A lone helical histidine sits among the lysine-rich strands and loops of this site on sex-regulated protein janus-B (janB) from Drosophila pseudoobscura pseudoobscura. The binder is an antibody Fv. All structures and binding outcomes here are computed predictions, not measurements.

Target sequence: MKILNCFSLIGQCAKPILRTYTSPAADLLKLPRVDIKEGKLRYLLLSVYIHGETKHARTVVRGWNTDSHDDIYYKNVRAMEKLGLCTKCLGGGKMDNDESARKIKIHGSCKTFGAANHHKTKEILLSSSKYKNFNITVKK

Starting design: VH: EVQLVESGGGLVKPGGSLRLSCAASGFTFSDYSMSWVRQTPEKRLEWVAYISSGGSYTYFPDSVQGRFTISRDNAKNSLYLQMNSLRAEDTAVYYCTRDETGDWEGFDYWGQGTTVTVSS VL: DIVMTQTPLSLSVTPGQPASISCKSSQSLLDSDGKTYLNWYLQKPGQSPQLLIYEVSNRFSGVPDRFSGSGSGTDFTLKISRVEAEDVGVYYCMQGTHFPWTFGGGTKVEIK

Co-folded model of the target and the binder:
Amino acid sequence: MKILNCFSLIGQCAKPILRTYTSPAADLLKLPRVDIKEGKLRYLLLSVYIHGETKHARTVVRGWNTDSHDDIYYKNVRAMEKLGLCTKCLGGGKMDNDESARKIKIHGSCKTFGAANHHKTKEILLSSSKYKNFNITVKK
Amino acid sequence: EVQLVESGGGLVKPGGSLRLSCAASGFTFSDYSMSWVRQTPEKRLEWVAYISSGGSYTYFPDSVQGRFTISRDNAKNSLYLQMNSLRAEDTAVYYCTRDETGDWEGFDYWGQGTTVTVSS
Amino acid sequence: DIVMTQTPLSLSVTPGQPASISCKSSQSLLDSDGKTYLNWYLQKPGQSPQLLIYEVSNRFSGVPDRFSGSGSGTDFTLKISRVEAEDVGVYYCMQGTHFPWTFGGGTKVEIK
Repeated sequence: MKILNCFSLIGQCAKPILRTYTSPAADLLKLPRVDIKEGKLRYLLLSVYIHGETKHARTVVRGWNTDSHDDIYYKNVRAMEKLGLCTKCLGGGKMDNDESARKIKIHGSCKTFGAANHHKTKEILLSSSKYKNFNITVKK
Repeated sequence: EVQLVESGGGLVKPGGSLRLSCAASGFTFSDYSMSWVRQTPEKRLEWVAYISSGGSYTYFPDSVQGRFTISRDNAKNSLYLQMNSLRAEDTAVYYCTRDETGDWEGFDYWGQGTTVTVSS
Repeated sequence: DIVMTQTPLSLSVTPGQPASISCKSSQSLLDSDGKTYLNWYLQKPGQSPQLLIYEVSNRFSGVPDRFSGSGSGTDFTLKISRVEAEDVGVYYCMQGTHFPWTFGGGTKVEIK
């Protein structure tokens, strides 16, 4: 099976595929900043923006319990394209999300996109209501 | 240094239950994920349970899913394996293992093992 | 499940001579994080398994430098440059890239 080349997906949201009642700007503001599963996860740090308007990009954290960072990227790019939004990956890593212990460990990288700025990821998690009181550690 | 000591093994009939314990010392137990690995009489090794450092997240292979549960008491530095609906193929030496820092590198320290025999 | 196949099943080595053990996986062990989670364990007679090598080639703490690991993708090798009497036992490879985590069938090393 060929490894998906992430360059084929980078910033090429030139043609929105679906429009809703809401504007892309409203849809961007409604995006959850954090959408992560519990457990051992791969995650990506994504910049989401309206096509052609990068100065108002929204940085989001997406984590999924799958074998591949590419699966996470493809799923999110497709979802954003349906809203008329473009996606740029800012890197990835791994996360151990132990919700009942209120602990998250962040580490590692993504081969295709490199390591995310894990301290930025921690900052975003701590800004969310669900994770604001978690003990979040970054490992090298 | 790092020590893992298993107990609770024994002879049990098919369909029975058994609870294994593991006492940990020499490291900060609550910082580490833990696993159980078993070794069959044929000397094959099989991972059978995983628990996160805080205890909220567990994994099992299909062979024991729904029959085994794993738990921990971080205040007592103890790990447990509850085995229900035991079968002859569950006969093995059961090892308590510490998952290496980062959880992705495998089992760095092992206990001495406790023997479970399932026989009619 | 990922099948881990070790060869040979056993080998007898003259003390001081090299030994080599092969481990092959049914799928690539290269993770999407760029690392390969292939480990080697030794179980000495009457003992529990102990970690020798992690991430293909990294020696665990206290492991002599006569042990070395190599390989990539699906093909991996453990080498002992000069076998000593204390090296006898059963060697297992293990993969941590794909759930569920699986072990090879073992290779018994004896001194002749």

Numbering runs sequentially along each chain. Binder residues are marked VH or VL, and unmarked residues are janB's.

Step 1. What happens to binding if the starting design takes VH S53Y and VH T101W?

Prediction: Binding increases greatly, making this the current lead. The start has no reliable docking position. Now VH Tyr53 hydrogen-bonds to the Asp96 and Lys103 backbones and rests against Asp98 and Lys105, while VH Trp101 lies against Lys105 and Lys139. Aromatic rings plausibly suit these long lysine stems, though neither edit is tested alone.

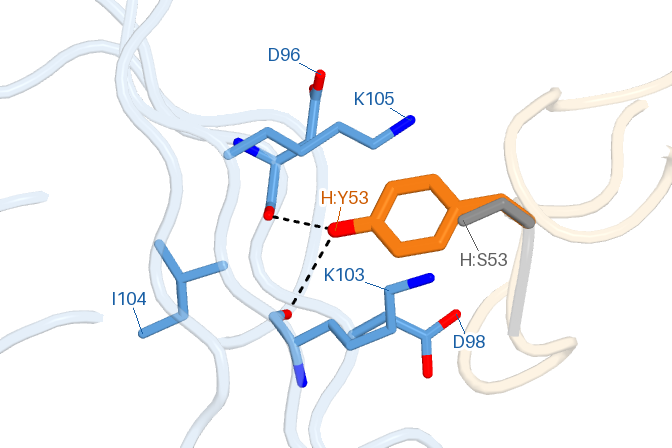
VH S53Y (old side chain gray, new orange) with janB's Asp96, Asp98, Lys103 and Lys105 (blue). Each close-up shows one of several predicted models, with close polar atoms joined by dashes; only those that persist from model to model count as bonds in the text.

Step 2. Does binding survive VH G54R, VH Y57T and VL S32Q intact?

Prediction: No, it weakens sharply, and the lead stands. In the lead, VH Gly54 bonds through its backbone to Asp98, VH Tyr57 covers Gly39, Lys40 and Asp98, and VL Ser32 hydrogen-bonds to Arg42 and His69. The variant cannot be placed reliably, perhaps because two snug positions grow and a ring disappears.

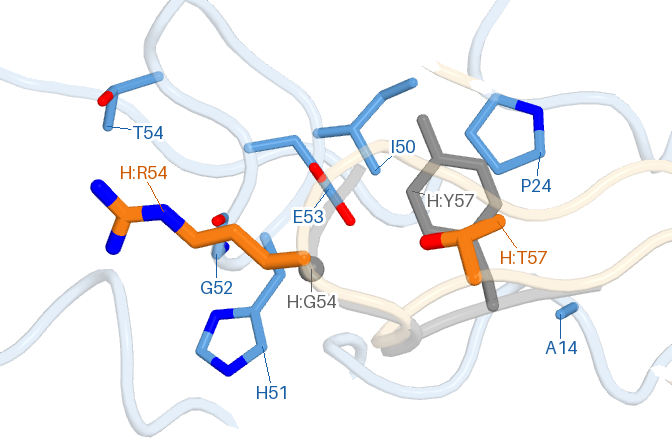
VH Y57T and VH G54R, binders overlaid, with Ile50, His51 and Glu53.

Step 3. Do VH S52R, VH G54K and VH D103Q bring stronger binding than the current lead's?

Prediction: No, binding weakens greatly, and the edits are dropped. VH Ser52 and VH Gly54 both hydrogen-bond to Asp98 in the lead, while VH Asp103 only grazes Lys40. No dependable complex remains, suggesting that long cations fit poorly here despite Asp98's opposite charge.

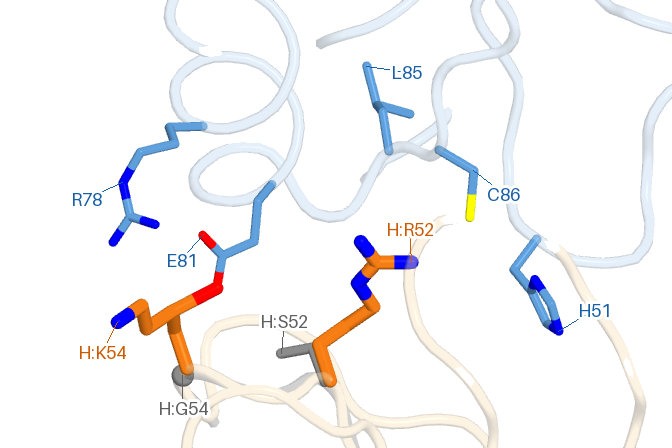
VH G54K and VH S52R, binders overlaid, with His51, Arg78 and Glu81.

Step 4. What's the verdict on VH S33T, VH T97A and VH D99E?

Prediction: Probably unfavourable, with binding likely weaker, so the lead stays. None of the three original residues holds janB steadily. VH Glu99 gains a salt bridge to Lys40, but VH Glu100 loses one to Lys139, leaving the cause unclear.

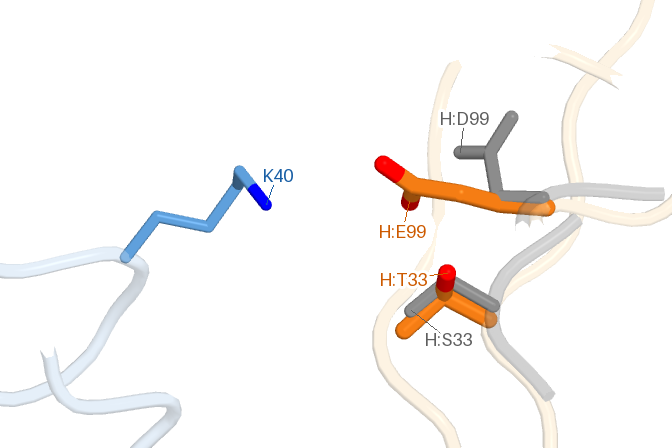
VH D99E and VH S33T with Lys40.

Step 5. Suppose VH T97A, VH D99E and VH E100T go in. What happens to binding?

Prediction: Binding increases, and this becomes the current lead. VH Glu99 again pairs with Lys40, while VH Thr100 gives up the Lys139 bridge. Step 4 makes the same trade, so the difference seems to lie in keeping VH Ser33 or replacing VH Glu100, which avoids adjacent acids.

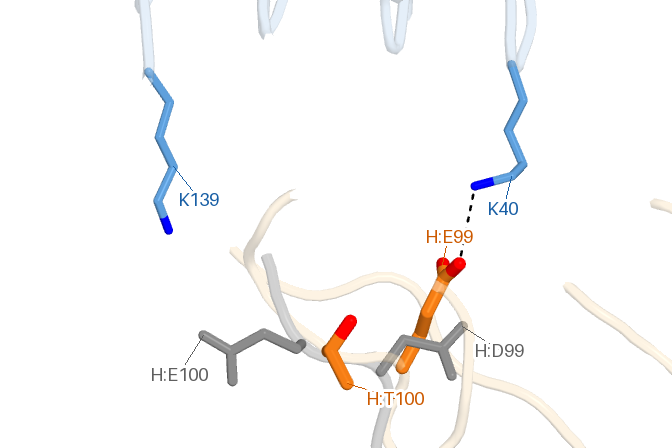
VH E100T and VH D99E with Lys40 and Lys139.

Step 6. Does binding come through VH T100E and VL K35Y intact?

Prediction: No, it weakens greatly, and neither edit is kept. Neither position touches janB steadily before or after. The effect may be indirect, since VH Tyr53 stops leaning on Asp96 and VL Asp33 loses its backbone hydrogen bond to Ser109.

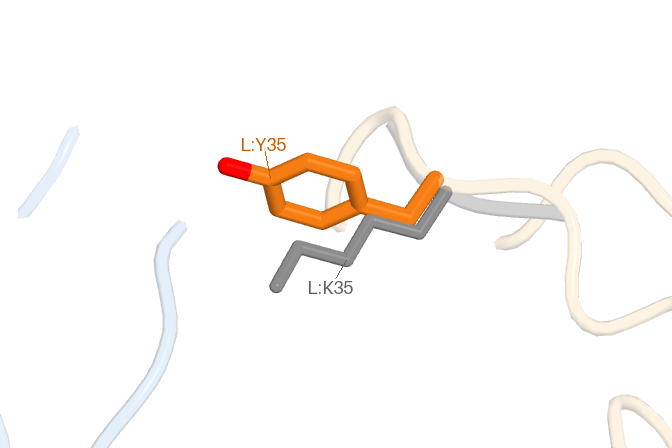
VL K35Y, with no janB residue near enough to draw.

Step 7. Do VH D31E, VL L30D, VL D33T and VL W101D strengthen binding over the current lead?

Prediction: No, binding weakens, and the lead holds. VH Glu31 preserves the salt bridge to Lys103, but Lys94 loses its bridges from both VL Asp33 and the unedited VL Asp31. That loss may outweigh new hydrogen bonds from VH Ser56 and VH Tyr57. The faint contacts of VL Leu30 and VL Trp101 also vanish.

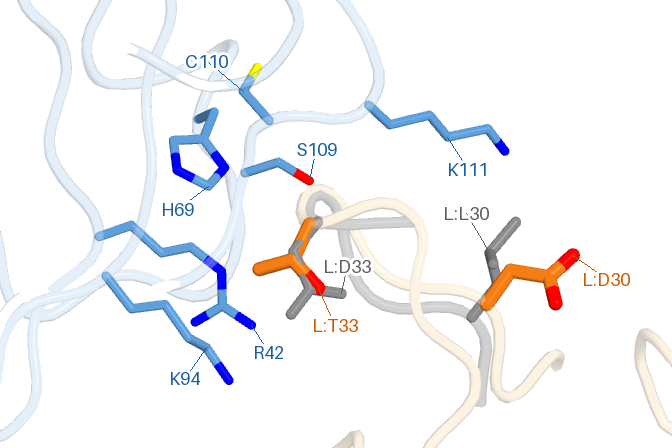
VL D33T and VL L30D with Lys94, Ser109 and Lys111.

Step 8. What's the verdict on VH E99Y, T100Y, D103E, W104L and G106A?

Prediction: Favourable. Binding improves, and all five carry forward. VH Tyr99 replaces the Lys40 salt bridge with a hydrogen bond, VH Glu103 still just brushes His107, and the others make no lasting contact. The CDR-H3 loop may settle better, as VH Trp101 now reaches Lys94 and Met95. VH Tyr57 also gains a hydrogen bond to Asp96.

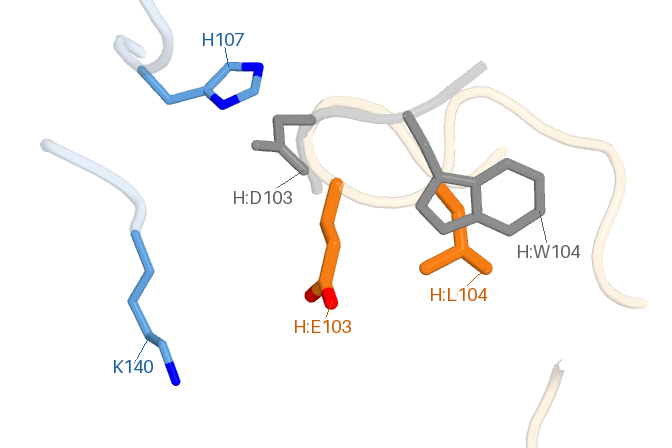
VH D103E and VH W104L with His107 and Lys140.

Step 9. What happens to binding with VH D31Y?

Prediction: Binding decreases steeply, so VH Asp31 stays. It forms a salt bridge with Lys103 and a backbone hydrogen bond to Lys105, whereas the tyrosine variant finds no convincing fit. Since glutamate keeps both contacts in step 7, negative charge probably matters here.

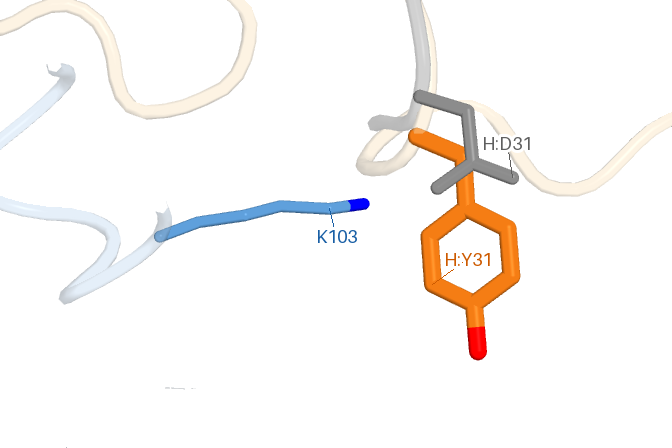
VH D31Y with Lys103.

Step 10. Does binding survive VL H98R intact?

Prediction: Yes, about unchanged, and the lead is retained. VL His98 has no stable partner, while arginine forms a salt bridge with Asp67 and bonds to its backbone. Other contacts shift, with VH Tyr57 leaving Lys40. The new charge pair may barely repay the cost of shedding water.

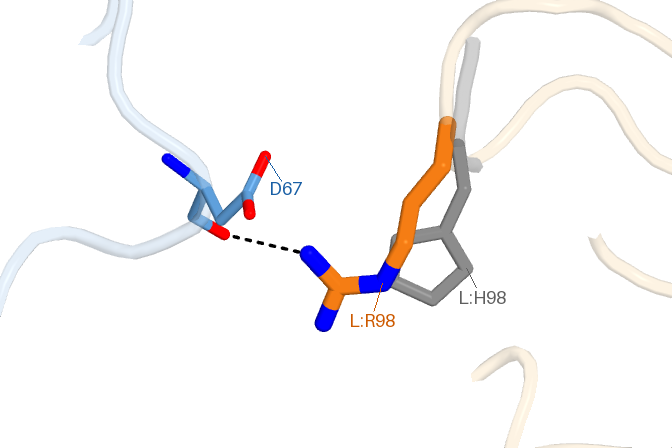
VL H98R with Asp67.

Step 11. Do VL K35R, VL T97E and VL F99Y bring stronger binding than the current lead's?

Prediction: Yes, stronger binding results, giving a new lead. VL Glu97 turns a glancing contact with Arg42 into a salt bridge, and VL Tyr37 gains a hydrogen bond to Lys94. These plausibly outweigh VL Ser32's lost bond to Arg42 and looser contact with Lys40 from VL Tyr99. VL Arg35 only skims His107.

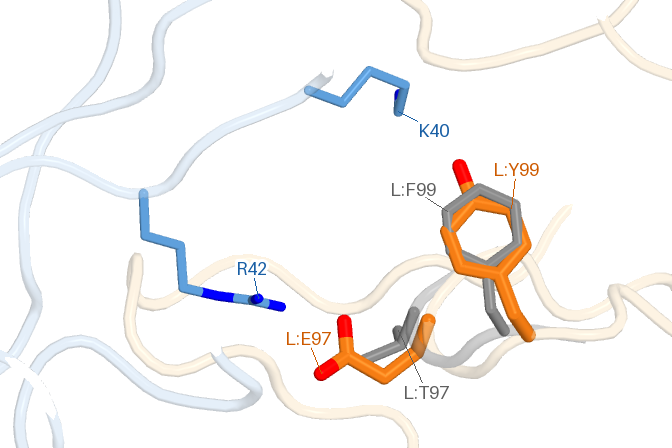
VL T97E and VL F99Y with Lys40 and Arg42.

Step 12. What's the verdict on VH Y100E, VL R35K and VL E97T?

Prediction: Unfavourable, with weaker binding, so the edits are discarded. VL Thr97 forfeits the Arg42 bridge, although VL Ser32 regains its bond there. VH Glu100 merely grazes Lys139, and VL Lys35 still skims His107. The lost bridge is the likeliest cause, but it is not isolated.

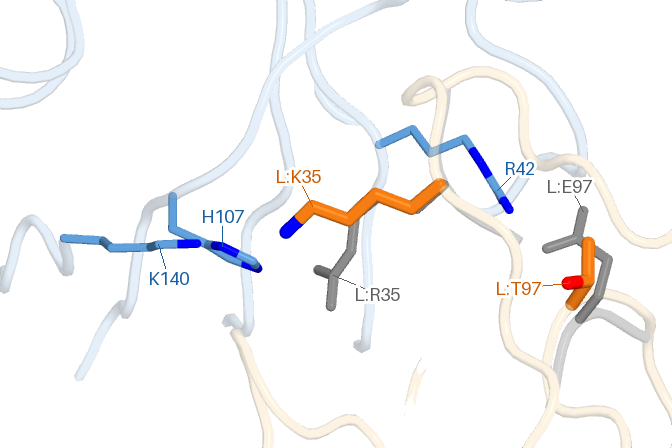
VL E97T and VL R35K with Arg42, His107 and Lys140.

Step 13. Suppose VH S56H and VH W101T go in. What happens to binding?

Prediction: Binding decreases greatly, and the lead remains. There, VH Ser56 hydrogen-bonds to Glu38, Asp98 and Ser100, and VH Trp101 spans Lys94 to Asp96 and Lys105 to His107. The variant has no trustworthy placement, which could reflect crowding by histidine, loss of the broad ring, or both.

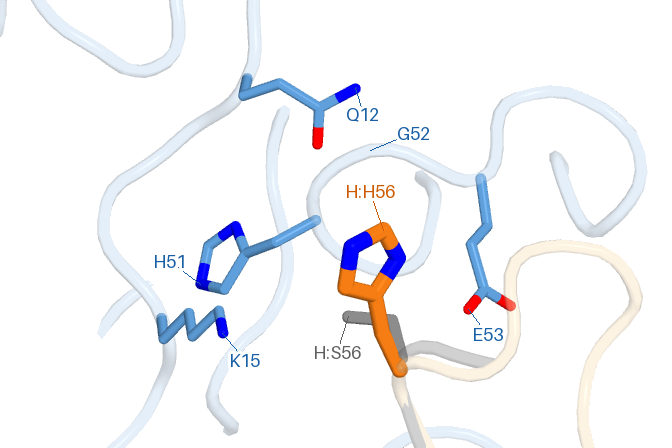
VH S56H, binders overlaid, with Gln12, Lys15 and His51.

Step 14. Does binding come through VH Y100E, VL G96S and VL H98R intact?

Prediction: Yes, at about the same level, so the lead is unchanged. All three positions begin without steady contacts. VH Glu100 now pairs with Lys139 and VL Arg98 with Asp67, but that arginine also approaches Arg42, whose repulsion may offset the gains.

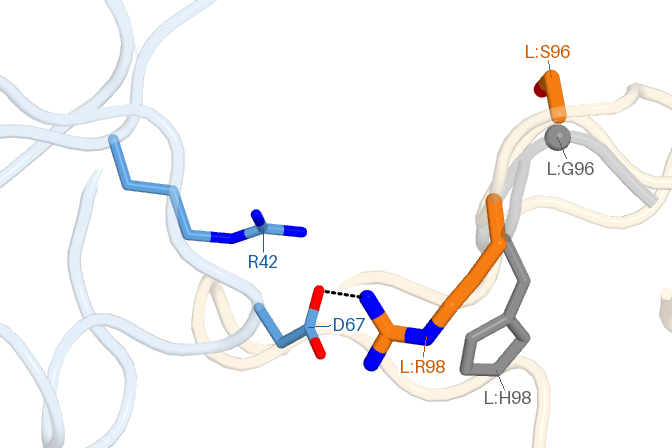
VL H98R and VL G96S with Arg42 and Asp67.

Step 15. Do VH Y53W, VH S56T and VL S32T strengthen binding over the current lead?

Prediction: No, binding weakens greatly, and none is kept. The lead's hydrogen bonds from VH Tyr53 to Asp96 and Lys103, VH Ser56 to Glu38 and Ser100, and VL Ser32 to His69 give way to an uncertain arrangement. Even modest extra bulk may disturb one or more of these close fits.

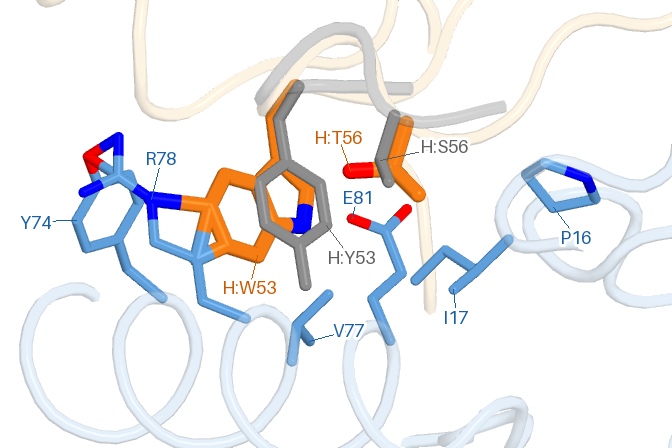
VH Y53W and VH S56T, binders overlaid, with Tyr74, Arg78 and Glu81.

The best design overall comes from step 11, with predicted binding far stronger than the start's. It carries VH S53Y, T97A, D99Y, E100Y, T101W, D103E, W104L and G106A, plus VL K35R, T97E and F99Y.

Final design: VH: EVQLVESGGGLVKPGGSLRLSCAASGFTFSDYSMSWVRQTPEKRLEWVAYISYGGSYTYFPDSVQGRFTISRDNAKNSLYLQMNSLRAEDTAVYYCARYYWGELEAFDYWGQGTTVTVSS VL: DIVMTQTPLSLSVTPGQPASISCKSSQSLLDSDGRTYLNWYLQKPGQSPQLLIYEVSNRFSGVPDRFSGSGSGTDFTLKISRVEAEDVGVYYCMQGEHYPWTFGGGTKVEIK

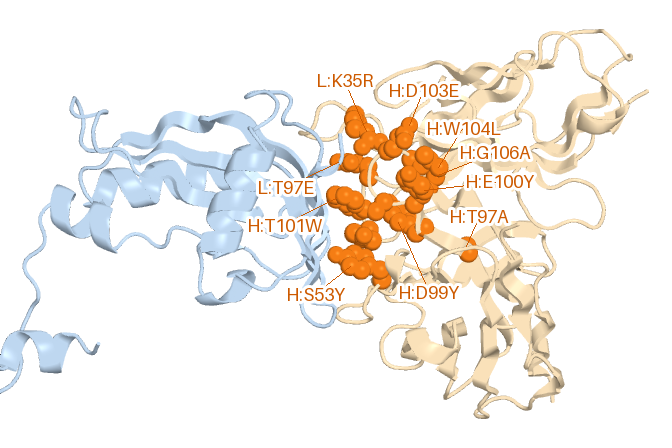
The final complex, with janB pale blue, the binder pale orange and side chains that differ from the start as orange spheres.

The predictions favour aromatic rings over janB's strands: VH Tyr53 by Asp96 and Lys103, VH Trp101 across Met95 and Lys105, and VH tyrosines 50, 57, 59 and 99 around Lys40. They also favour acids facing its positive charges: VH Asp31 at Lys103, VH Glu105 at Lys40, VL Asp31 and VL Asp33 at Lys94, and VL Glu97 at Arg42. Small hydrogen-bonding residues appear to suit VH 52, 54 and 56 and VL 32, though that evidence comes from grouped edits. The models argue against enlarging those positions, shrinking the key rings or removing the acidic partners of Lys94 and Lys103, and they show no clear reward for extra salt bridges to Asp67 or Lys139.